Side-chain substitutions in a nanobody modelled against a mantis shrimp peptide

The target was VIH-MIH family peptide 1 from Oratosquilla oratoria, with the sequence: MIQRSWLAATLLVFVFVSWHETKVEGSIYFRDHFFFCRGRSTYPDLYTNLARVCEDCQNLTRDKSVYLKCRENCFVNEIFLTCMGVLMIPDNVQHQYRKNVSIIQEGRR

The starting binder was a nanobody (VHH) of 115 residues: QVQLVESGGGLVQAGGSLRLSCAASGFNDPISIVAWYRQAPGKEREWVAAIIPPSGETKYADSVKGRFTISRDNAKNTVYLQMNSLKPEDTAVYYCYVISDDNYWGQGTQVTVSA

Modelled complex:
Amino acid sequence: MIQRSWLAATLLVFVFVSWHETKVEGSIYFRDHFFFCRGRSTYPDLYTNLARVCEDCQNLTRDKSVYLKCRENCFVNEIFLTCMGVLMIPDNVQHQYRKNVSIIQEGRR
Amino acid sequence: QVQLVESGGGLVQAGGSLRLSCAASGFNDPISIVAWYRQAPGKEREWVAAIIPPSGETKYADSVKGRFTISRDNAKNTVYLQMNSLKPEDTAVYYCYVISDDNYWGQGTQVTVSA
């Protein structure tokens, strides 16, 4: 027996959550995370290397929320840029990381 | 409500000094980083310096290291950027950027360094 009402309720919950989230900063984050960072699963090594910047930044600042904020919008944010600076990452490596962000952001090389 | 107010910008001759201030108010959560950014006309916004309040550590971009000093007055909840040996390439709008419960930008203060 197909539970059409359960499937429809599940789809409506996702739609309502997404619609509700567009009125709140969290909905912008949710949408961008799933649709803006398309190369995350395709290029896991690139994503892992960029996420390590955010992990090291969290350790430096002693603030767990920095890890999440640093990764927002597929690393396209000023927190990620600030983190590269405070970790004293060389300028040429920072440039390479920004290129890697473009790759995972668009989901292609 | 959170407010960041930059001050101390102005016009100065090359080799001169300025002290920028960033007064923070209305924060209910601890501040994790205070950074200075700058943006010259036609260029991307560039990180300049940061202080990390929990540890007191300070960090500087290579282009300003040895000339700029960031410091914090905990009693006034104010962060300073002392800028010495200023060069024409330091000309920009300087922005205070704070990471706390959210991230906040100041309105900016103009620094102009004439040859």

The site was mostly helical. It included the target's Leu60, Thr61, Ile79, Thr82 and Val86, the charged Lys69, Glu78 and Arg98, and the loop residues Arg62, Asp63 and Met88. The nanobody met it with all three CDRs and part of its framework. Residues are numbered sequentially along each chain, not by an antibody convention. All structures and effects on binding described here were predicted by computation, and none was measured. Each mutant was made from, and compared with, the best design so far, termed the incumbent.

The substitution Y97V, in CDR3, was predicted to be severely damaging. The binder's Tyr97 had rested against the target's Glu78 and Ile79, whereas the valine mutant could not be placed reliably on the target. The short side chain probably could not span the space filled by the aromatic ring.

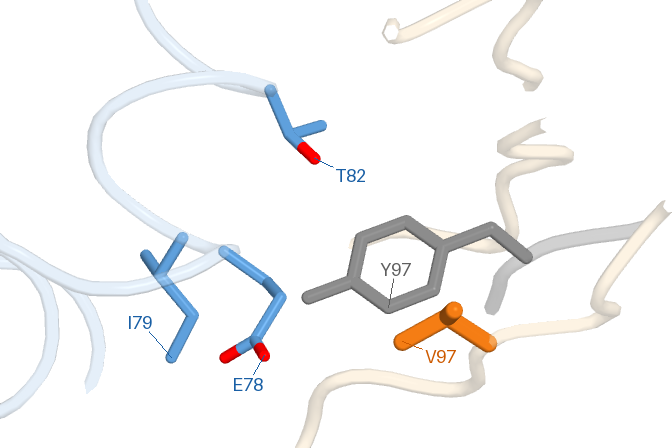
Y97V beside the target's Glu78, Ile79 and Thr82, with the old side chain in gray, the new one in orange and target residues in blue. The close-ups each come from a single predicted structure, whose polar contacts are dashed; the text counts only contacts that most of the models share.

With E57Y and K59L together in CDR2, predicted affinity was far lower. The binder's Glu57 had only grazed the target's Leu60, while Lys59 had lain against the target's Val86 and Met88, as the hydrocarbon stem of a lysine can. No dependable binding arrangement emerged, and the loss could not be assigned to either substitution.

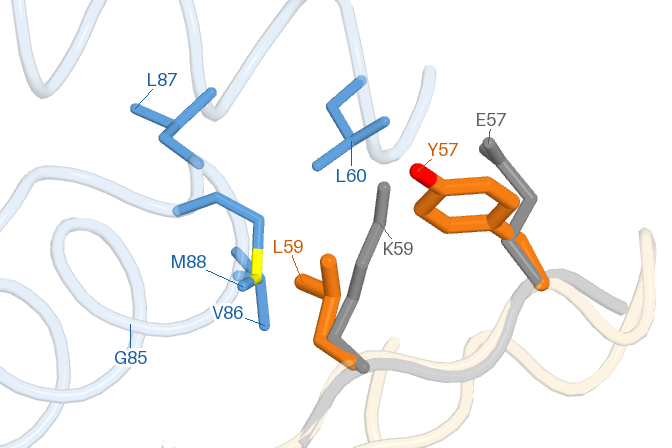
K59L and E57Y laid onto the earlier design's pose, near the target's Leu60, Val86 and Met88.

The CDR2 pair P54T and S55W was predicted to be damaging. Both original residues had lightly touched the target's Arg62, and Pro54 also Thr61. The new Trp55 leaned on Arg62 and hydrogen-bonded to the backbone of the target's Leu60, but Thr54 held no consistent contact. Added contacts were thus no guarantee of a better design.

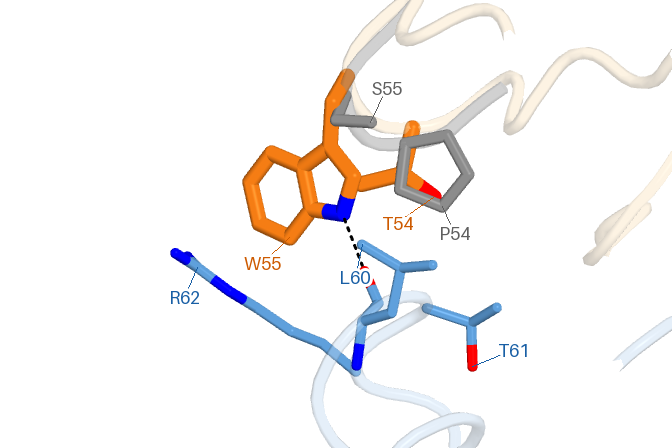
S55W and P54T beside the target's Leu60, Thr61 and Arg62.

In CDR1, I33Q gave a much lower predicted affinity. The binder's Ile33 had sat against the target's Thr61 and Thr82, and with glutamine the position of the nanobody became uncertain. Threonine offers a methyl group as well as a hydroxyl, so this patch may have suited a branched hydrocarbon better than a flexible amide.

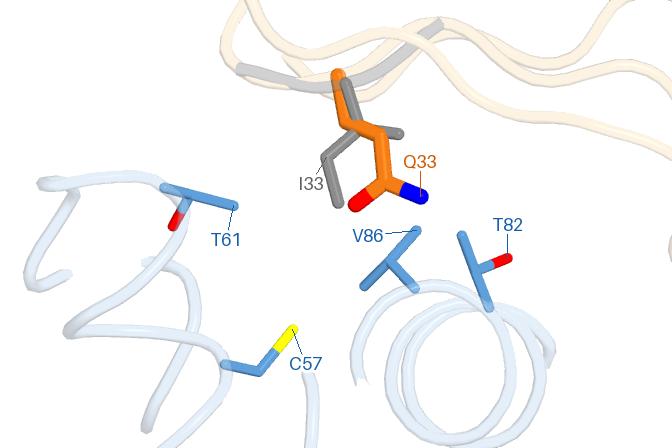
I33Q laid onto the earlier design's pose, among the target's Cys57, Thr61, Thr82 and Val86.

Combining S100D and N103D in CDR3 was predicted to be highly damaging. The backbone hydrogen bond from the binder's Ser100 to the target's Lys69 disappeared, and Asp100 merely brushed the target's Asp63 and Ser65. Asp103 kept the asparagine's contact with the target's Ile79 but brought a negative charge close to Glu78, while the binder's Tyr97 lost Ile79. Repulsion between acidic groups was a plausible contributor.

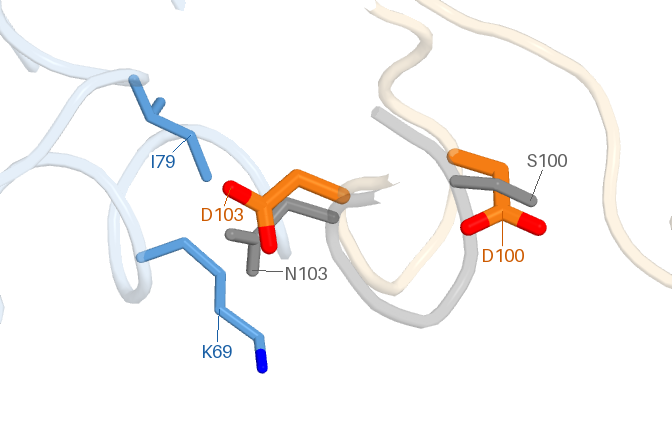
S100D and N103D with the target's Lys69 and Ile79.

For I52Y, in CDR2, predicted affinity fell sharply. The binder's Ile52 had nestled against the target's Leu60 and Thr61, and the mutant yielded no trustworthy complex. The larger, rigid ring may not have fitted there.

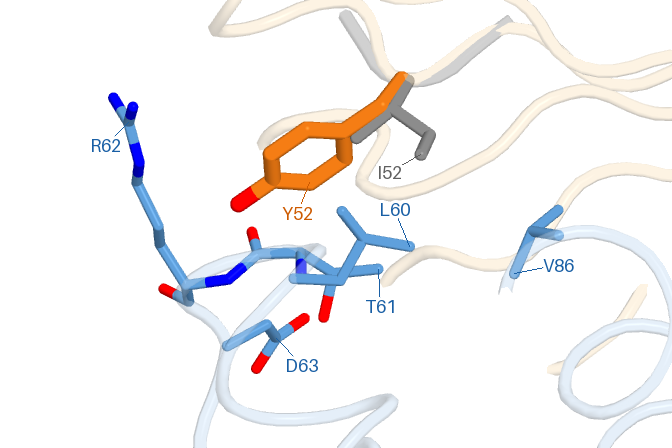
I52Y laid onto the earlier design's pose, near the target's Leu60, Thr61, Arg62, Asp63 and Val86.

The substitution E57I was predicted to be tolerated. Like the glutamate before it, the binder's Ile57 only skimmed the target's Leu60. A hydrophobic side chain apparently gained little at such marginal range.

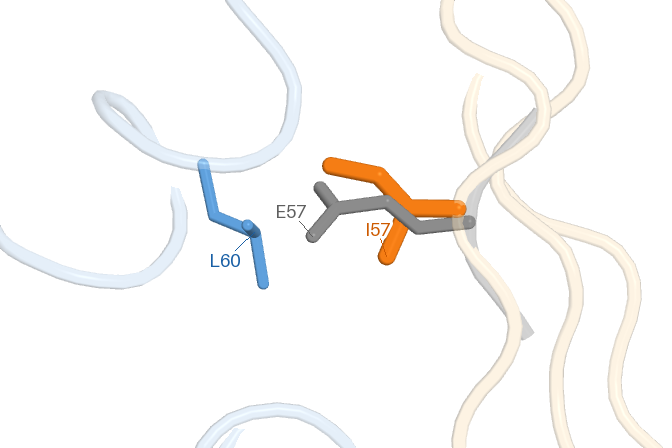
E57I beside the target's Leu60.

Predicted affinity was far lower when I33T and D102S were introduced together. The binder's Ile33 had engaged the target's Thr61 and Thr82, whereas Asp102 had scarcely reached Lys69. The mutant had no reliable placement. Given the result with glutamine, a polar residue at position 33 was the likelier cause, although neither substitution was tested alone.

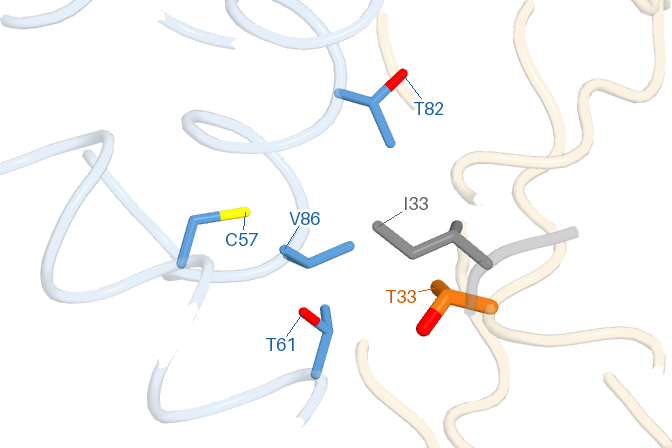
I33T among the target's Cys57, Thr61, Thr82 and Val86.

The pairing of P53S in CDR2 with D101G in CDR3 was predicted to be advantageous. Position 53 had no persistent target contact before or after, and Gly101 retained the aspartate's backbone hydrogen bond to the target's Lys69. The changes lay elsewhere: the binder's Ile33 gained the target's Val86, Pro54 settled against Thr61, and Tyr97 exchanged packing with Ile79 for Thr82, while Ser100 lost its bond to Lys69. Replacing a proline and introducing a glycine may have let the loops reseat, though their contributions could not be separated. This mutant became the incumbent, and both substitutions were carried forward.

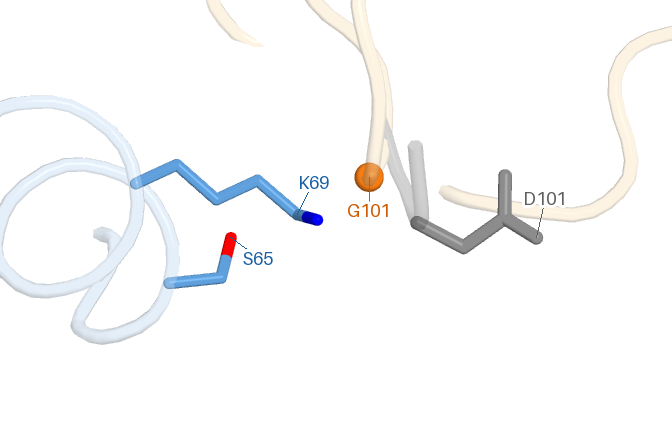
D101G beside the target's Ser65 and Lys69.

The CDR3 substitutions Y97F and I99L were together predicted to be strongly damaging. In the incumbent, the binder's Tyr97 contacted the target's Glu78 and Thr82 and hydrogen-bonded to the backbone of Ile79. Phenylalanine, which lacks the hydroxyl, kept only Thr82. The binder's Ile99 had touched both Ile79 and Thr82, but leucine, branched further from the backbone, kept only Ile79. Either loss could have mattered.

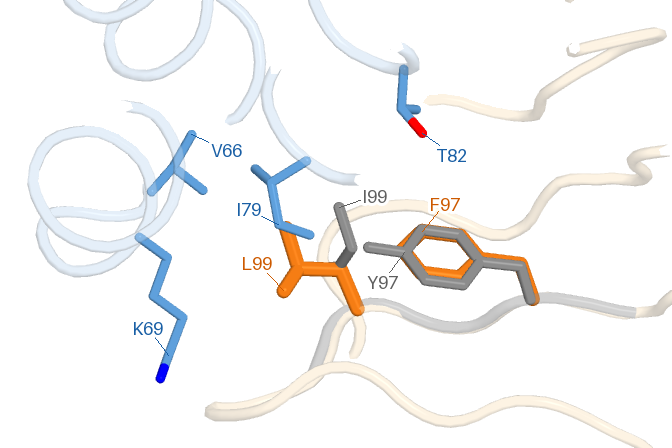
Y97F and I99L near the target's Val66, Lys69, Ile79 and Thr82, with the old binder laid onto the new pose.

With P54I, predicted affinity was higher. The binder's Pro54 had rested on the target's Thr61, and isoleucine extended this contact to Arg62, although the binder's Ser32 ceased to pack against Thr61. The projecting hydrocarbon probably covered the threonine methyl and arginine stem better than the proline ring had. The substitution was retained in the new incumbent.

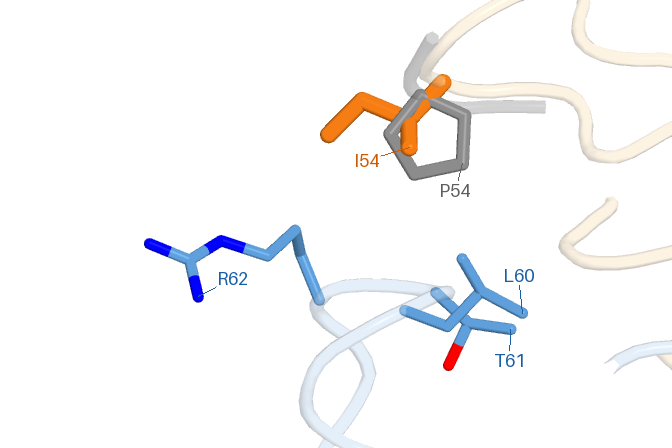
P54I beside the target's Leu60, Thr61 and Arg62.

In CDR1, D29H left predicted affinity essentially unchanged. The binder's Asp29 had made no lasting contact, and histidine only brushed the target's Asp63 and Ser65. The binder's Ser32 regained Thr61 without evident benefit, and the incumbent stood.

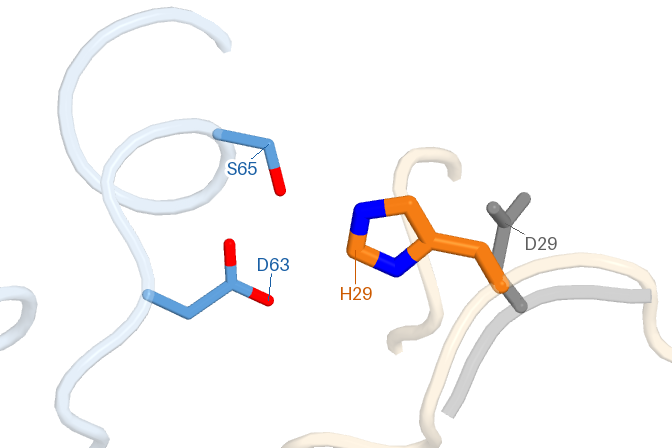
D29H near the target's Asp63 and Ser65.

The substitution N103G was predicted to be advantageous. The binder's Asn103 had lain against the target's Ile79, which glycine hardly reached. However, the neighbouring Asp102 now formed a salt bridge with the target's Lys69. The binder's Tyr97 returned to packing against Ile79, giving up its hydrogen bond to that residue's backbone and its contact with Thr82. The freedom of glycine may have allowed CDR3 to bring the opposite charges together. This mutant took over as the incumbent.

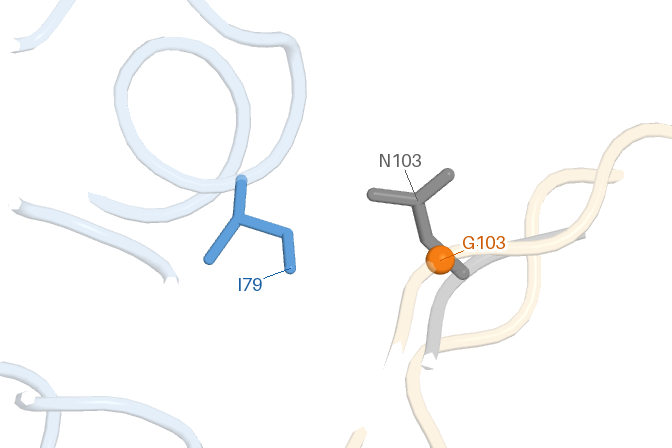
N103G beside the target's Ile79.

Predicted affinity was lower with S32G. The binder's Ser32 had both touched and hydrogen-bonded to the target's Asp63, whereas glycine only grazed Thr61. A new backbone hydrogen bond from the binder's Gly101 to the target's Ser65 did not compensate, suggesting that the serine hydroxyl was a useful partner for the carboxylate.

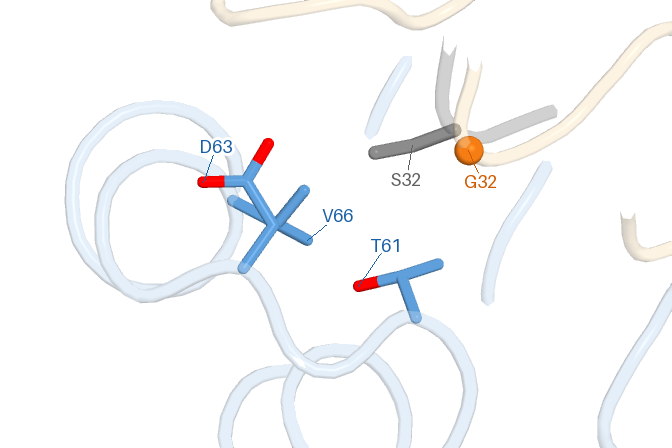
S32G with the target's Thr61, Asp63 and Val66.

Shortening the side chain at position 54 through I54V was predicted to be tolerated. Valine preserved contact with the target's Thr61 and Arg62, so the extra carbon of isoleucine seemed dispensable. With no clear gain, the incumbent kept Ile54.

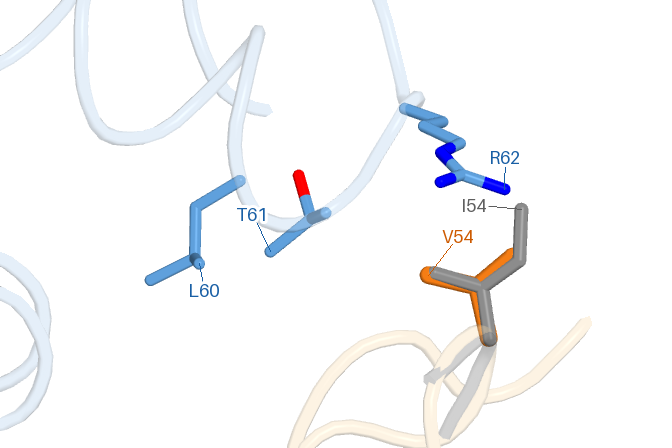
I54V beside the target's Leu60, Thr61 and Arg62.

The mutant G101K had about the same predicted affinity as the incumbent. The binder's Gly101 by now only skirted the target's Ser65 and Lys69, and lysine did likewise. Its side chain presumably remained in solvent, and it was not adopted.

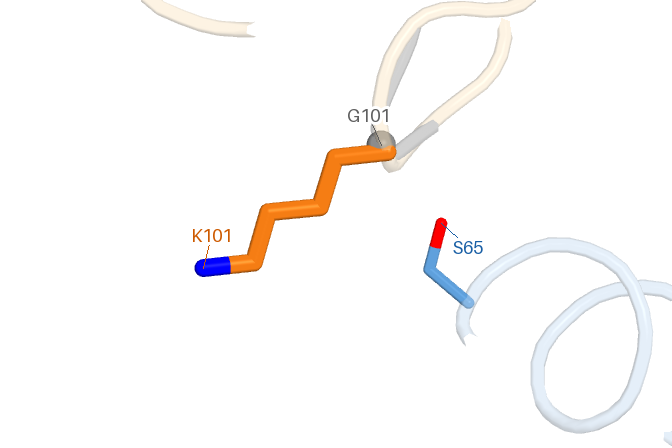
G101K near the target's Ser65.

The best design overall carried P53S, P54I, D101G and N103G. It had a confidently modelled interface and a far higher predicted affinity than the starting nanobody. Its sequence was: QVQLVESGGGLVQAGGSLRLSCAASGFNDPISIVAWYRQAPGKEREWVAAIISISGETKYADSVKGRFTISRDNAKNTVYLQMNSLKPEDTAVYYCYVISGDGYWGQGTQVTVSA

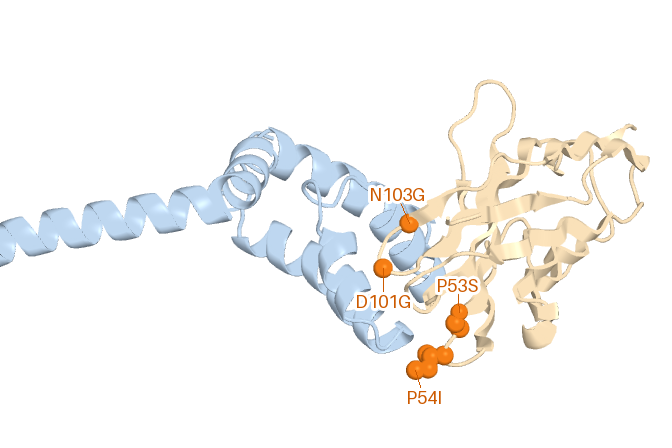
The final complex, with the target in pale blue, the binder in pale orange and side chains that differ from the start as orange spheres.

Against this target, the predictions favored branched hydrophobic side chains around Thr61: the binder's Ile33, which also reached Thr82 and Val86; Ile52, which also met Leu60; and isoleucine or valine at position 54, extending to Arg62. On the target's Glu78, Ile79 and Thr82, they favored keeping Tyr97 and Ile99. Polar pairings joined the binder's Ser32 to the target's Asp63 and, with glycine at position 103, Asp102 to Lys69.

The binder's Lys59 remained against Val86 and Met88. In the framework, Tyr37 hydrogen-bonded to the target's Thr82, Glu44 formed a salt bridge with Arg98, and Trp47 and Trp105 lay against Gly85 and Glu78, respectively. These framework positions went untested, as did the binder's Asp62, which sat close to the like-charged Asp91 of the target.

Binder positions 29, 57 and 101 accepted the single substitutions tried. The predictions disfavored a polar residue at 33, a bulky ring at 52, a small side chain at 97 and loss of the serine at 32. On the weaker evidence of paired substitutions, they also argued against adding acidic residues to CDR3 near the target's Asp63 and Glu78.